Side-chain changes in an antibody Fv against a Brix domain-containing protein

The target, from a Brix domain-containing protein: MNVKHLSISNYQDIQKISSSVKIIHLRKFASIKLIKKILKKNSGIEKISLSKYVYTRSNSHVFDFIEDNDIEVSIRNKGPGRPNLLETIRI

The starting antibody Fv: VH: EVQLVQSGAEVKKPGSSVKVSCKASGYTDTGFSISWVRQAPGQGLEWMGEISRRLGKVYYAQKFQGRVTITADESTSTAYMELSSLRSEDTAVYYCARFVIDPEDLDYWGQGTLVTVSS VL: NFMLTQPHSVSESPGKTVTISCTRSSGSIDDQDVQWYQQRPGSAPTTVIYRYDERASGVPDRFSGSIDSSSNSASLTISGLKTEDEADYYCQSYDESFDSDVFGGGTKLTVL

The two are predicted to dock like this:
């Protein structure tokens, strides 16, 4: 199964999201505003991954919002292209 | 509003320990980390370590590894930093801080705790 | 850890423009976001710039941030200098290899 991944660093990168993308890696930050814009572009996103740094320094309400939309949160040190899962977090 | 309130100034003798507290009030997000940063008189900011409550992990600057212990008490929303084997060079203002990277949020800094180490 | 190097001090006259550099010693300045903090005497630091170039809420638009990949540096620029801008300024970034924050050495800004 070919799962399409995309890393995004800012709001401009949202325009790169196609309907085939299933996994989004957040390289720089995570916010409710950012997630809402991602889902508006592609409501079929299945997983959002981020680094330990982004995960621990983001508001917990962001992750509540992601989980409320039935999207899995996972923690990686690196973006898509070479999976290196340190752990999968469920809320 | 969110505040980080630290314990009061302390005067310590060389070789002893100090434990500084940092209480979060008005705060509802239990997932943020608490970092500790010190500043010696006339010097710059020096990161000491961080406790990540969301990951259940503590990180220490290499310079302080073995002398610093960072803990948290979830029931009181309080983080602690304990520095042992104090020397005069440890005289500094010790800050707790909550760093955020969400552009819709703000960083928070405690008011600072002066620790003076003298004989 | 990598180091962030800042000039020790800078000075300039009111109404003029000053730029404070922050040079990363190893790895790329592009790898991890840079924040800028202002610290006035006797006070805790406050954030003026997030993520290279985004002003924190309430910060005047005469404060701006930038990066220069060719010199591996970030910069804080303050135009239209005012006497209340006299403070210490620190850049900060994250070191993913050591799971630690790194502060620059700080720059004392004097407005003459």
């Amino acid at each position: 199964m070919n799962v399409k991944h995309l890393s995004i660093s800012n709001y401009q990168d949202i325009q790169k999201i196609s309907s085939s993308v299933k996994i989004i890696h957040l390289r720089k930050f995570a916010s409710i505003k950012l997630i809402k814009k991602i889902l508006k572009k592609n409501s079929g996103i299945e997983k959002i991954s981020l680094s330990k740094y982004v995960y621990t320094r983001s508001n917990s309400h962001v992750f509540d919002f992601i989980e409320d939309n039935d999207i899995e949160v996972s923690i990686r040190n690196k973006g898509p292209g070479r999976p290196n899962l340190l752990e999968t977090i469920r809320i | 509003e969110v505040q980080l309130v630290q314990s009061g100034a302390e005067v310590k003798k060389p070789g002893s320990s100090v434990k500084v507290s940092c209480k979060a009030s008005g705060y509802t997000d239990t997932g943020f980390s608490i970092s500790w940063v010190r500043q010696a008189p006339g010097q710059g900011l020096e990161w000491m370590g961080e406790i990540s409550r969301r990951l259940g992990k503590v990180y220490y600057a290499q310079k302080f590894q073995g002398r610093v212990t960072i803990t948290a008490d979830e029931s009181t929303s309080t983080a602690y930093m304990e520095l042992s084997s104090l020397r005069s060079e440890d005289t500094a203002v010790y800050y707790c801080a909550r760093f955020v990277i969400d552009p819709e949020d703000l960083d928070y800094w405690g008011q600072g705790t002066l620790v003076t180490v003298s004989s | 850890n990598f180091m962030l190097t800042q000039p020790h001090s800078v000075s300039e006259s009111p109404g003029k423009t000053v730029t404070i550099s922050c040079t990363r010693s190893s790895g790329s300045i592009d790898d991890q976001d840079v924040q800028w903090y202002q610290q006035r005497p006797g006070s805790a630091p406050t954030t003026v710039i997030y993520r290279y170039d985004e002003r924190a809420s309430g910060v005047p638009d005469r404060f701006s941030g930038s990066i220069d990949s060719s010199s591996n540096s970030a910069s804080l620029t303050i135009s239209g200098l005012k006497t209340e801008d006299e403070a210490d300024y620190y850049c900060q970034s994250y070191d993913e290899s050591f799971d630690s924050d790194v502060f620059g050495g700080g720059t004392k800004l004097t407005v003459l």

The site was a largely helical patch around target K52 to F63, with a neighbouring loop carrying K28 and F29. It mixed positive charges with aromatic rings. Heavy-chain E50 and light-chain D101 formed salt bridges with target R57, light-chain D99 with target K52, and light-chain D33 with target K28. Heavy-chain L55 and I101 supplied hydrophobic packing, while heavy-chain R54 hydrogen-bonded to the target backbone.

Numbering runs sequentially along each chain, without an antibody scheme. All structures and binding effects here are model predictions, and experiments might show something different.

1. Our model suggested that changing heavy-chain F to N at position 32 and L to K at position 55 hindered recognition of the target. N32 gained a hydrogen bond to target N59, but K55 lost the leucine's packing against target K52, Y55 and T56, and the antibody shifted. A positive charge may have been unwelcome beside target K52, though neither change was tested alone. The starting design remained the current lead.

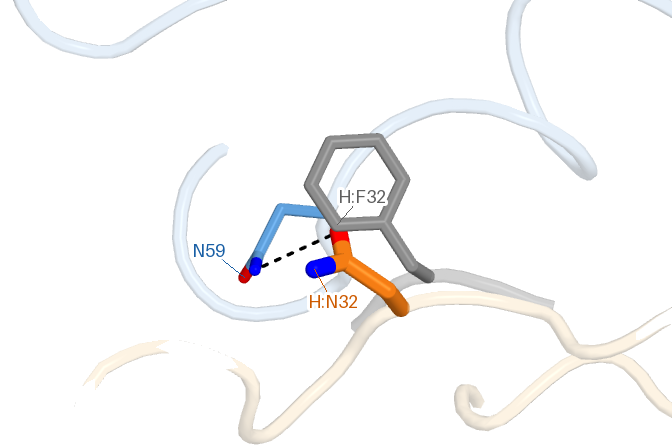
Heavy-chain F to N at position 32 near target N59, with the old binder overlaid on the new pose, the old side chain gray, the new one orange and the target blue. These views use one predicted model apiece and draw its polar contacts as dashes; only those that persist from model to model count as bonds in the text.

2. The variant with heavy-chain E to R at position 50 and D to N at position 105 was predicted to bind less strongly. Position 50 lost its salt bridge to target R57, and position 105 its hydrogen bond to target N59. Putting one arginine near another was a plausible cause. Neither change was kept.

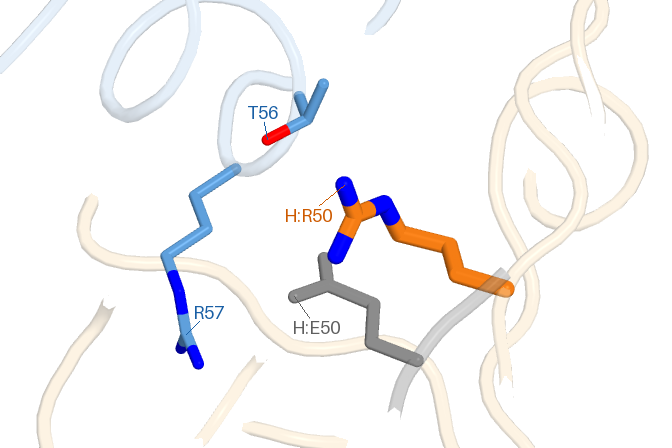
Heavy-chain E to R at position 50, with target T56 and R57.

3. Introducing heavy-chain F to T at position 32 and I to V at position 101 gave a predicted improvement in binding. Where phenylalanine had made no lasting contact, T32 rested against target R57 and hydrogen-bonded to the S58 backbone. V101 preserved the isoleucine's packing against target F29, Y53, V54 and R57. The contacts pointed toward the small, polar threonine, although its share was not isolated. This became the current lead.

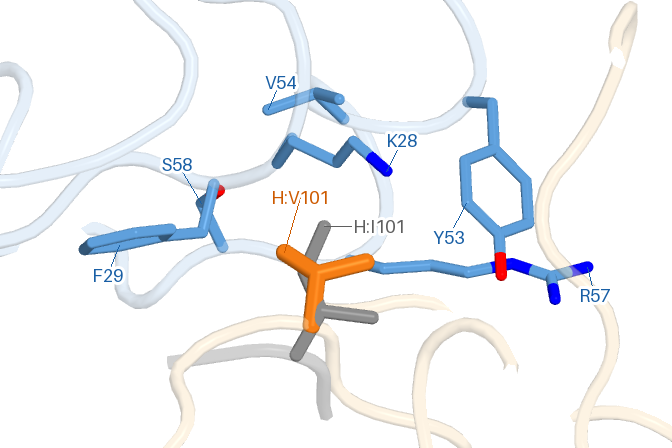
Heavy-chain I to V at position 101, among target F29, Y53, V54 and R57.

4. For light-chain Y to N at position 94, the computed verdict was inconsequential. Asparagine stayed against target Y53 but gave up the tyrosine's packing and hydrogen bond with target K52, suggesting that those contacts added little. The tyrosine was retained.

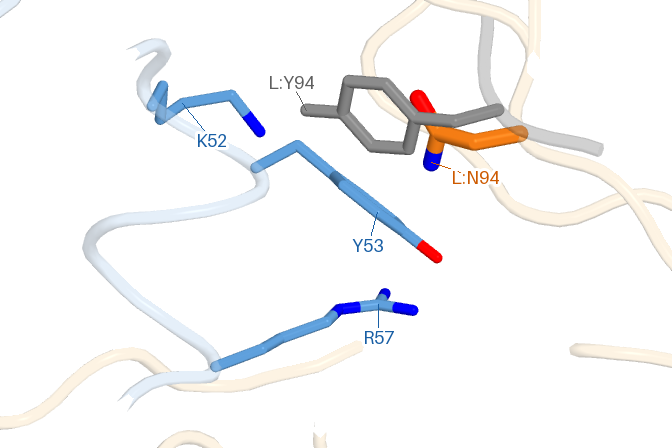
Light-chain Y to N at position 94, with target K52, Y53 and R57.

5. Our model suggested that heavy-chain S to Q at position 52, with light-chain D to S at position 101, did not appreciably affect recognition. Glutamine lay against target T56 as serine had. Light-chain S101 lost the salt bridge to target R57, perhaps tolerably because heavy-chain E50 still offered a countercharge. The current lead stood.

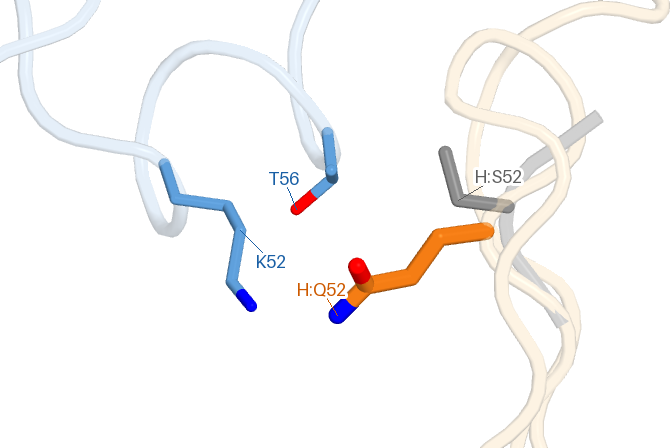
Heavy-chain S to Q at position 52, near target K52 and T56.

6. The variant with light-chain D to P at position 33 was expected to bind about as strongly as the current lead. Proline gave up the salt bridge to target K28 but packed against both K28 and Y53. New hydrogen bonds from light-chain D30 and Y52 to that lysine may have compensated. The change was not adopted.

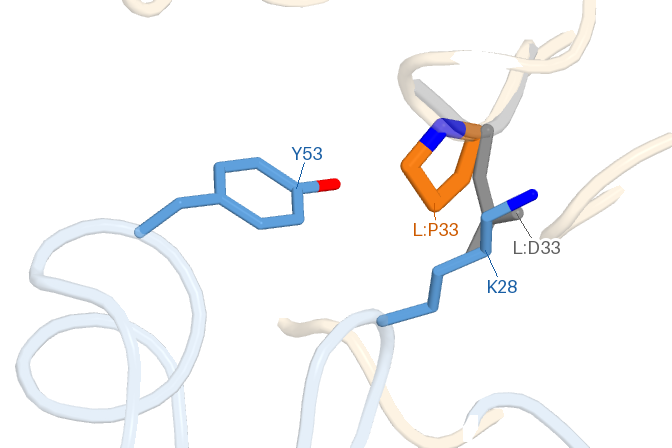
Light-chain D to P at position 33 beside target K28 and Y53, with the old binder overlaid on the new pose.

7. Introducing heavy-chain S to A at position 52 and V to T at position 100 brought an improvement in modelled binding. A52 kept the contact with target T56. Valine had only grazed target R57, whereas T100 hydrogen-bonded to its backbone. Threonine offers a hydroxyl within a valine-like shape, which could explain the gain, though alanine may also have contributed. Both changes entered the current lead.

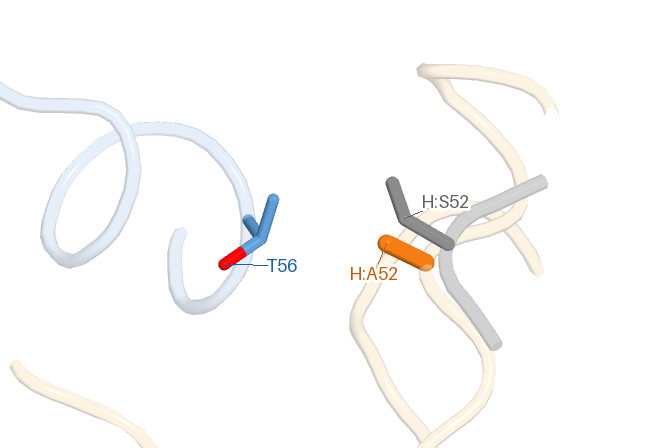
Heavy-chain S to A at position 52, beside target T56.

8. Light-chain Y to D at position 52 was assessed, and the predicted effect was negligible. The tyrosine had merely brushed target K28, and aspartate found no stable partner. Extra negative charge apparently offered little without a direct pairing, and it was not carried forward.

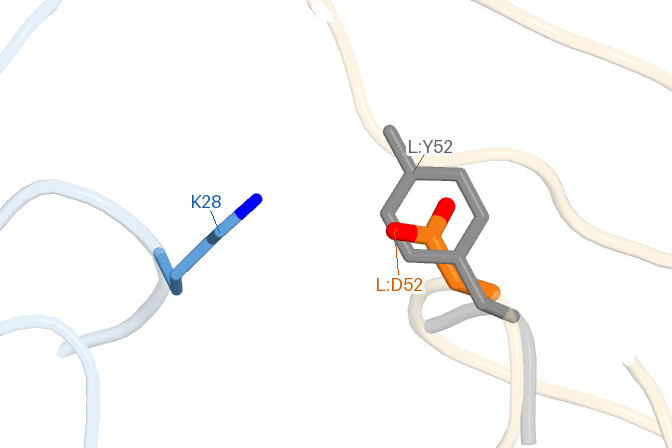
Light-chain Y to D at position 52, with target K28.

9. Our model suggested that heavy-chain S to A at position 33 left recognition essentially unchanged. Alanine replaced the hydroxyl's hydrogen bond to target T56 with packing, while the bond between their backbones survived. The hydroxyl therefore seemed dispensable, but the current lead kept serine.

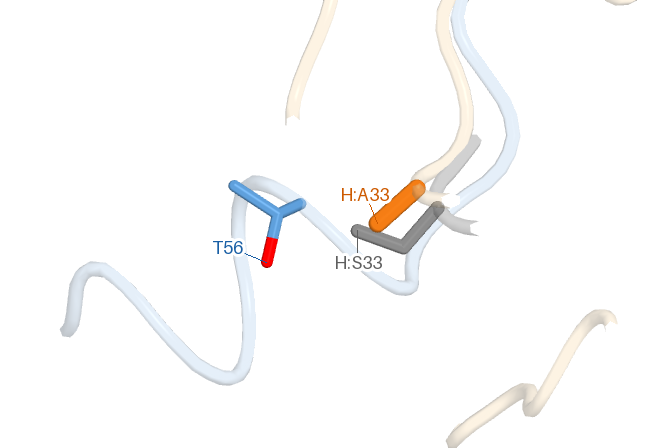
Heavy-chain S to A at position 33, next to target T56.

10. The variant with light-chain E to F at position 96 was predicted to bind about as strongly. Glutamate had only skimmed target S51, and the ring did no more against S51 and Y53. Elsewhere, target K52 exchanged its salt bridge with light-chain D99 for one with heavy-chain E50, possibly an even trade. The change was set aside.

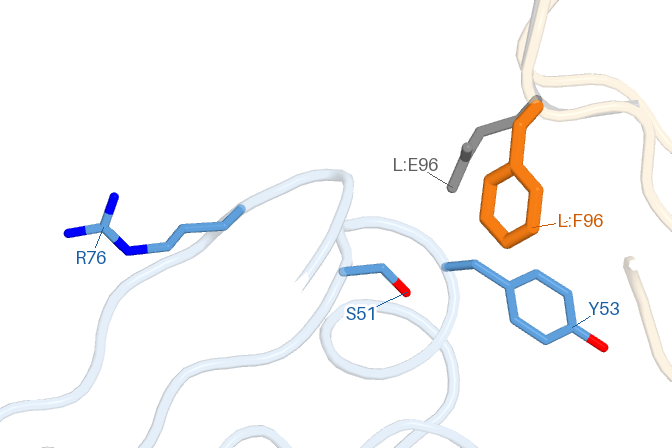
Light-chain E to F at position 96, with target S51, Y53 and R76.

11. Introducing heavy-chain L to S at position 55 and light-chain D to Q at position 99 produced a steep decline in predicted binding. Serine lost the leucine's packing across target K52, Y55 and T56, and Q99 made a backbone hydrogen bond with target K52 in place of a salt bridge. As in variant 1, a polar residue seemed a poor substitute for leucine, although the lost charge could also have mattered. The current lead was unchanged.

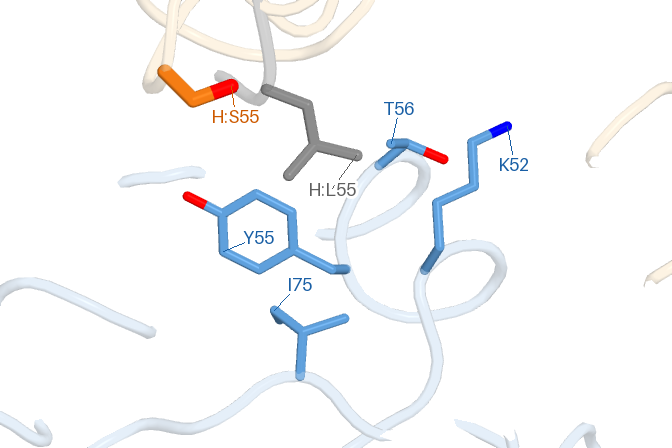
Heavy-chain L to S at position 55, among target K52, Y55 and T56.

12. For light-chain Q to M at position 32, the computed verdict was beneficial. Glutamine had scarcely reached target Y53, while methionine settled against it, a natural pairing of a flexible nonpolar side chain with an aromatic ring. Heavy-chain E104 also gained hydrogen bonds to target S31 and the K33 backbone, so part of the benefit may have been indirect. Despite lost hydrogen bonds from heavy-chain T32 to target S58 and heavy-chain R54 to target S60, this became the current lead.

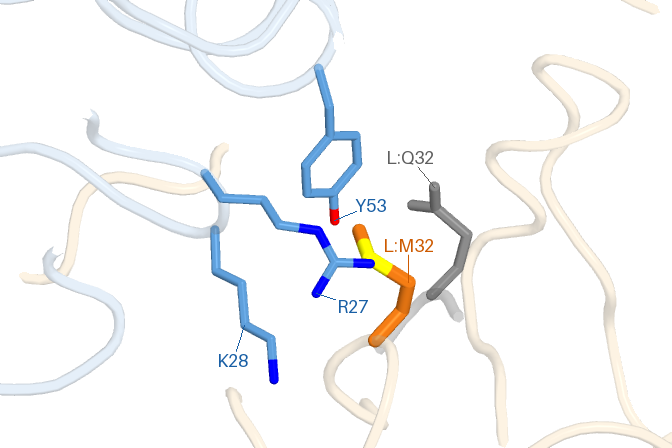
Light-chain Q to M at position 32, with target R27, K28 and Y53.

13. Our model suggested that heavy-chain R to A at position 54, with light-chain D to R at position 31, hindered recognition. Alanine still touched target Y55 but lost the arginine's contact with F63 and its hydrogen bonds to the Y55 and S58 backbone. Light-chain R31 lost the aspartate's salt bridge to target R27 and its backbone bonds with R27 and K28. Either loss could have been responsible, and both changes were dropped.

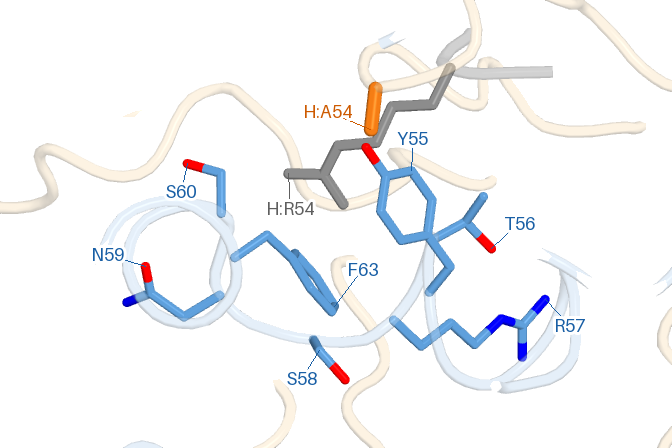
Heavy-chain R to A at position 54, near target Y55, S58 and F63.

14. The variant with heavy-chain D to F at position 102 and light-chain D to Q at position 30 was expected to bind less strongly. The changed residues' contacts did not explain this: F102 stayed against target S31 and added V62, while Q30 kept the backbone bond with target K28. Nearby heavy-chain E104, however, lost its hydrogen bonds to target S31 and K33, perhaps displaced by the ring. The current lead stood.

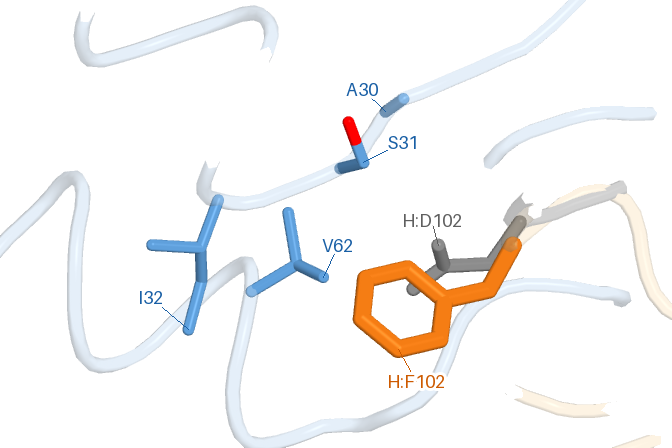
Heavy-chain D to F at position 102, with target A30, S31, I32 and V62.

15. Introducing heavy-chain S to N at position 33 and R to Y at position 54 gave a large decline in modelled binding. N33 lost the hydrogen bonds to target T56. Y54 lay against target Y55, S60 and F63 without reproducing the arginine's bonds to the backbone, and the antibody moved. Aromatic packing apparently could not replace this combined backbone anchoring. Neither change was kept.

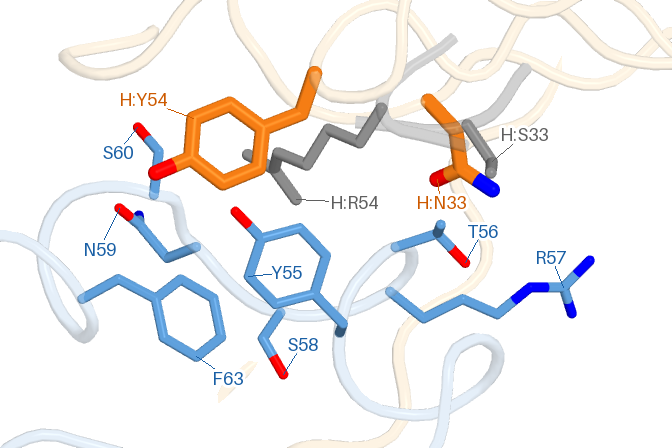
Heavy-chain R to Y at position 54 and S to N at position 33, along target Y55 to S60 and F63.

16. Heavy-chain S to T at position 35 was assessed with light-chain D to E at position 99, and the predicted verdict was inconsequential. Position 35 remained at the fringe of target R57. E99 preserved the salt bridge to target K52, suggesting that either acid could reach the flexible lysine. The pair was not adopted.

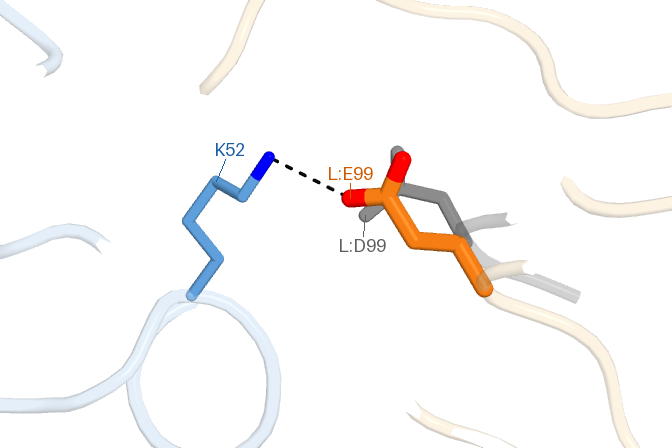
Light-chain D to E at position 99, beside target K52.

17. Our model suggested that light-chain D to T at position 33 made little difference to recognition. By now the aspartate hardly met target K28. Threonine packed against that lysine, but light-chain D31 lost its backbone bond to it, possibly cancelling the gain. The current lead kept aspartate.

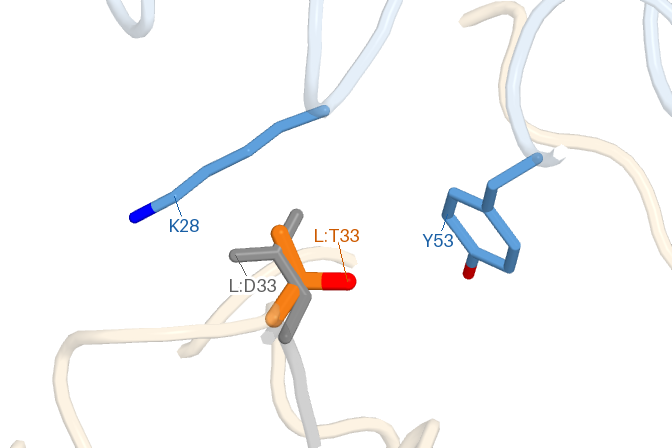
Light-chain D to T at position 33, with target K28 and Y53.

18. The variant with heavy-chain R to Q at position 54 and light-chain D to S at position 99 was predicted to bind less strongly. Q54 contacted target Y55 and S60 but lacked the arginine's bonds to the backbone and its reach to F63. S99 reduced the salt bridge with target K52 to a hydrogen bond. The two effects could not be separated, and the current lead stayed.

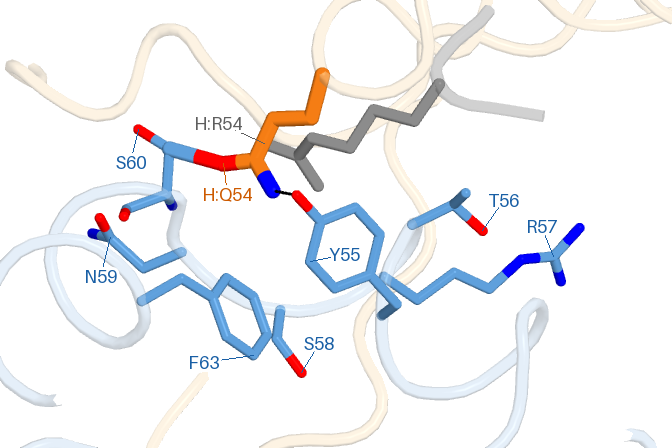
Heavy-chain R to Q at position 54, near target Y55, S58, S60 and F63.

The best design overall was variant 12: VH: EVQLVQSGAEVKKPGSSVKVSCKASGYTDTGTSISWVRQAPGQGLEWMGEIARRLGKVYYAQKFQGRVTITADESTSTAYMELSSLRSEDTAVYYCARFTVDPEDLDYWGQGTLVTVSS VL: NFMLTQPHSVSESPGKTVTISCTRSSGSIDDMDVQWYQQRPGSAPTTVIYRYDERASGVPDRFSGSIDSSSNSASLTISGLKTEDEADYYCQSYDESFDSDVFGGGTKLTVL

It carried heavy-chain F to T at position 32, S to A at position 52, V to T at position 100 and I to V at position 101, plus light-chain Q to M at position 32. Its predicted binding was far better than that of the start, and its interface was modelled with confidence.

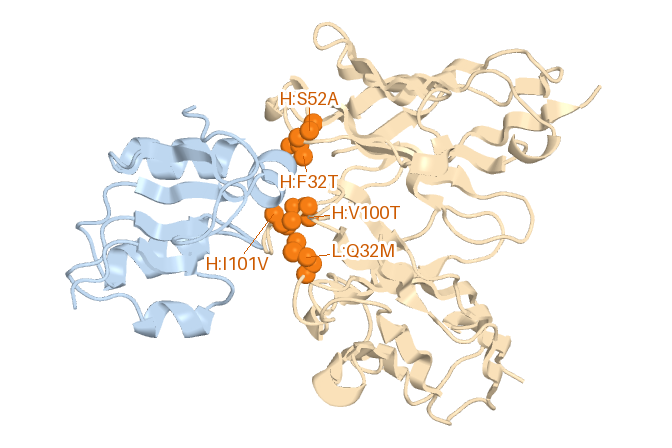
The whole final complex, with the target pale blue, the binder pale orange and side chains that differ from the start as orange spheres.

The predictions favored a heavy chain that held the target backbone from Y55 to S58. That meant arginine at position 54, a small residue such as serine or alanine at 33, and threonine at 100, supported by threonine at 32. They also favored nonpolar side chains against the target's aromatic rings: heavy-chain L55 on Y55, heavy-chain valine or isoleucine at 101 on F29 and Y53, and light-chain M32 on Y53. Only the methionine's benefit was isolated, so the other preferences rested largely on paired changes.

Acids suited positions that directly met a target charge: heavy-chain E50 for R57, light-chain D31 for R27, and either acid at light-chain 99 for K52. Light-chain positions 33, 52, 94, 96 and 101 tolerated the replacements tried. The predictions argued against designs that reversed the paired acids' charges, made heavy-chain 55 polar, replaced heavy-chain R54, or put bulkier residues at heavy-chain 33 or 102.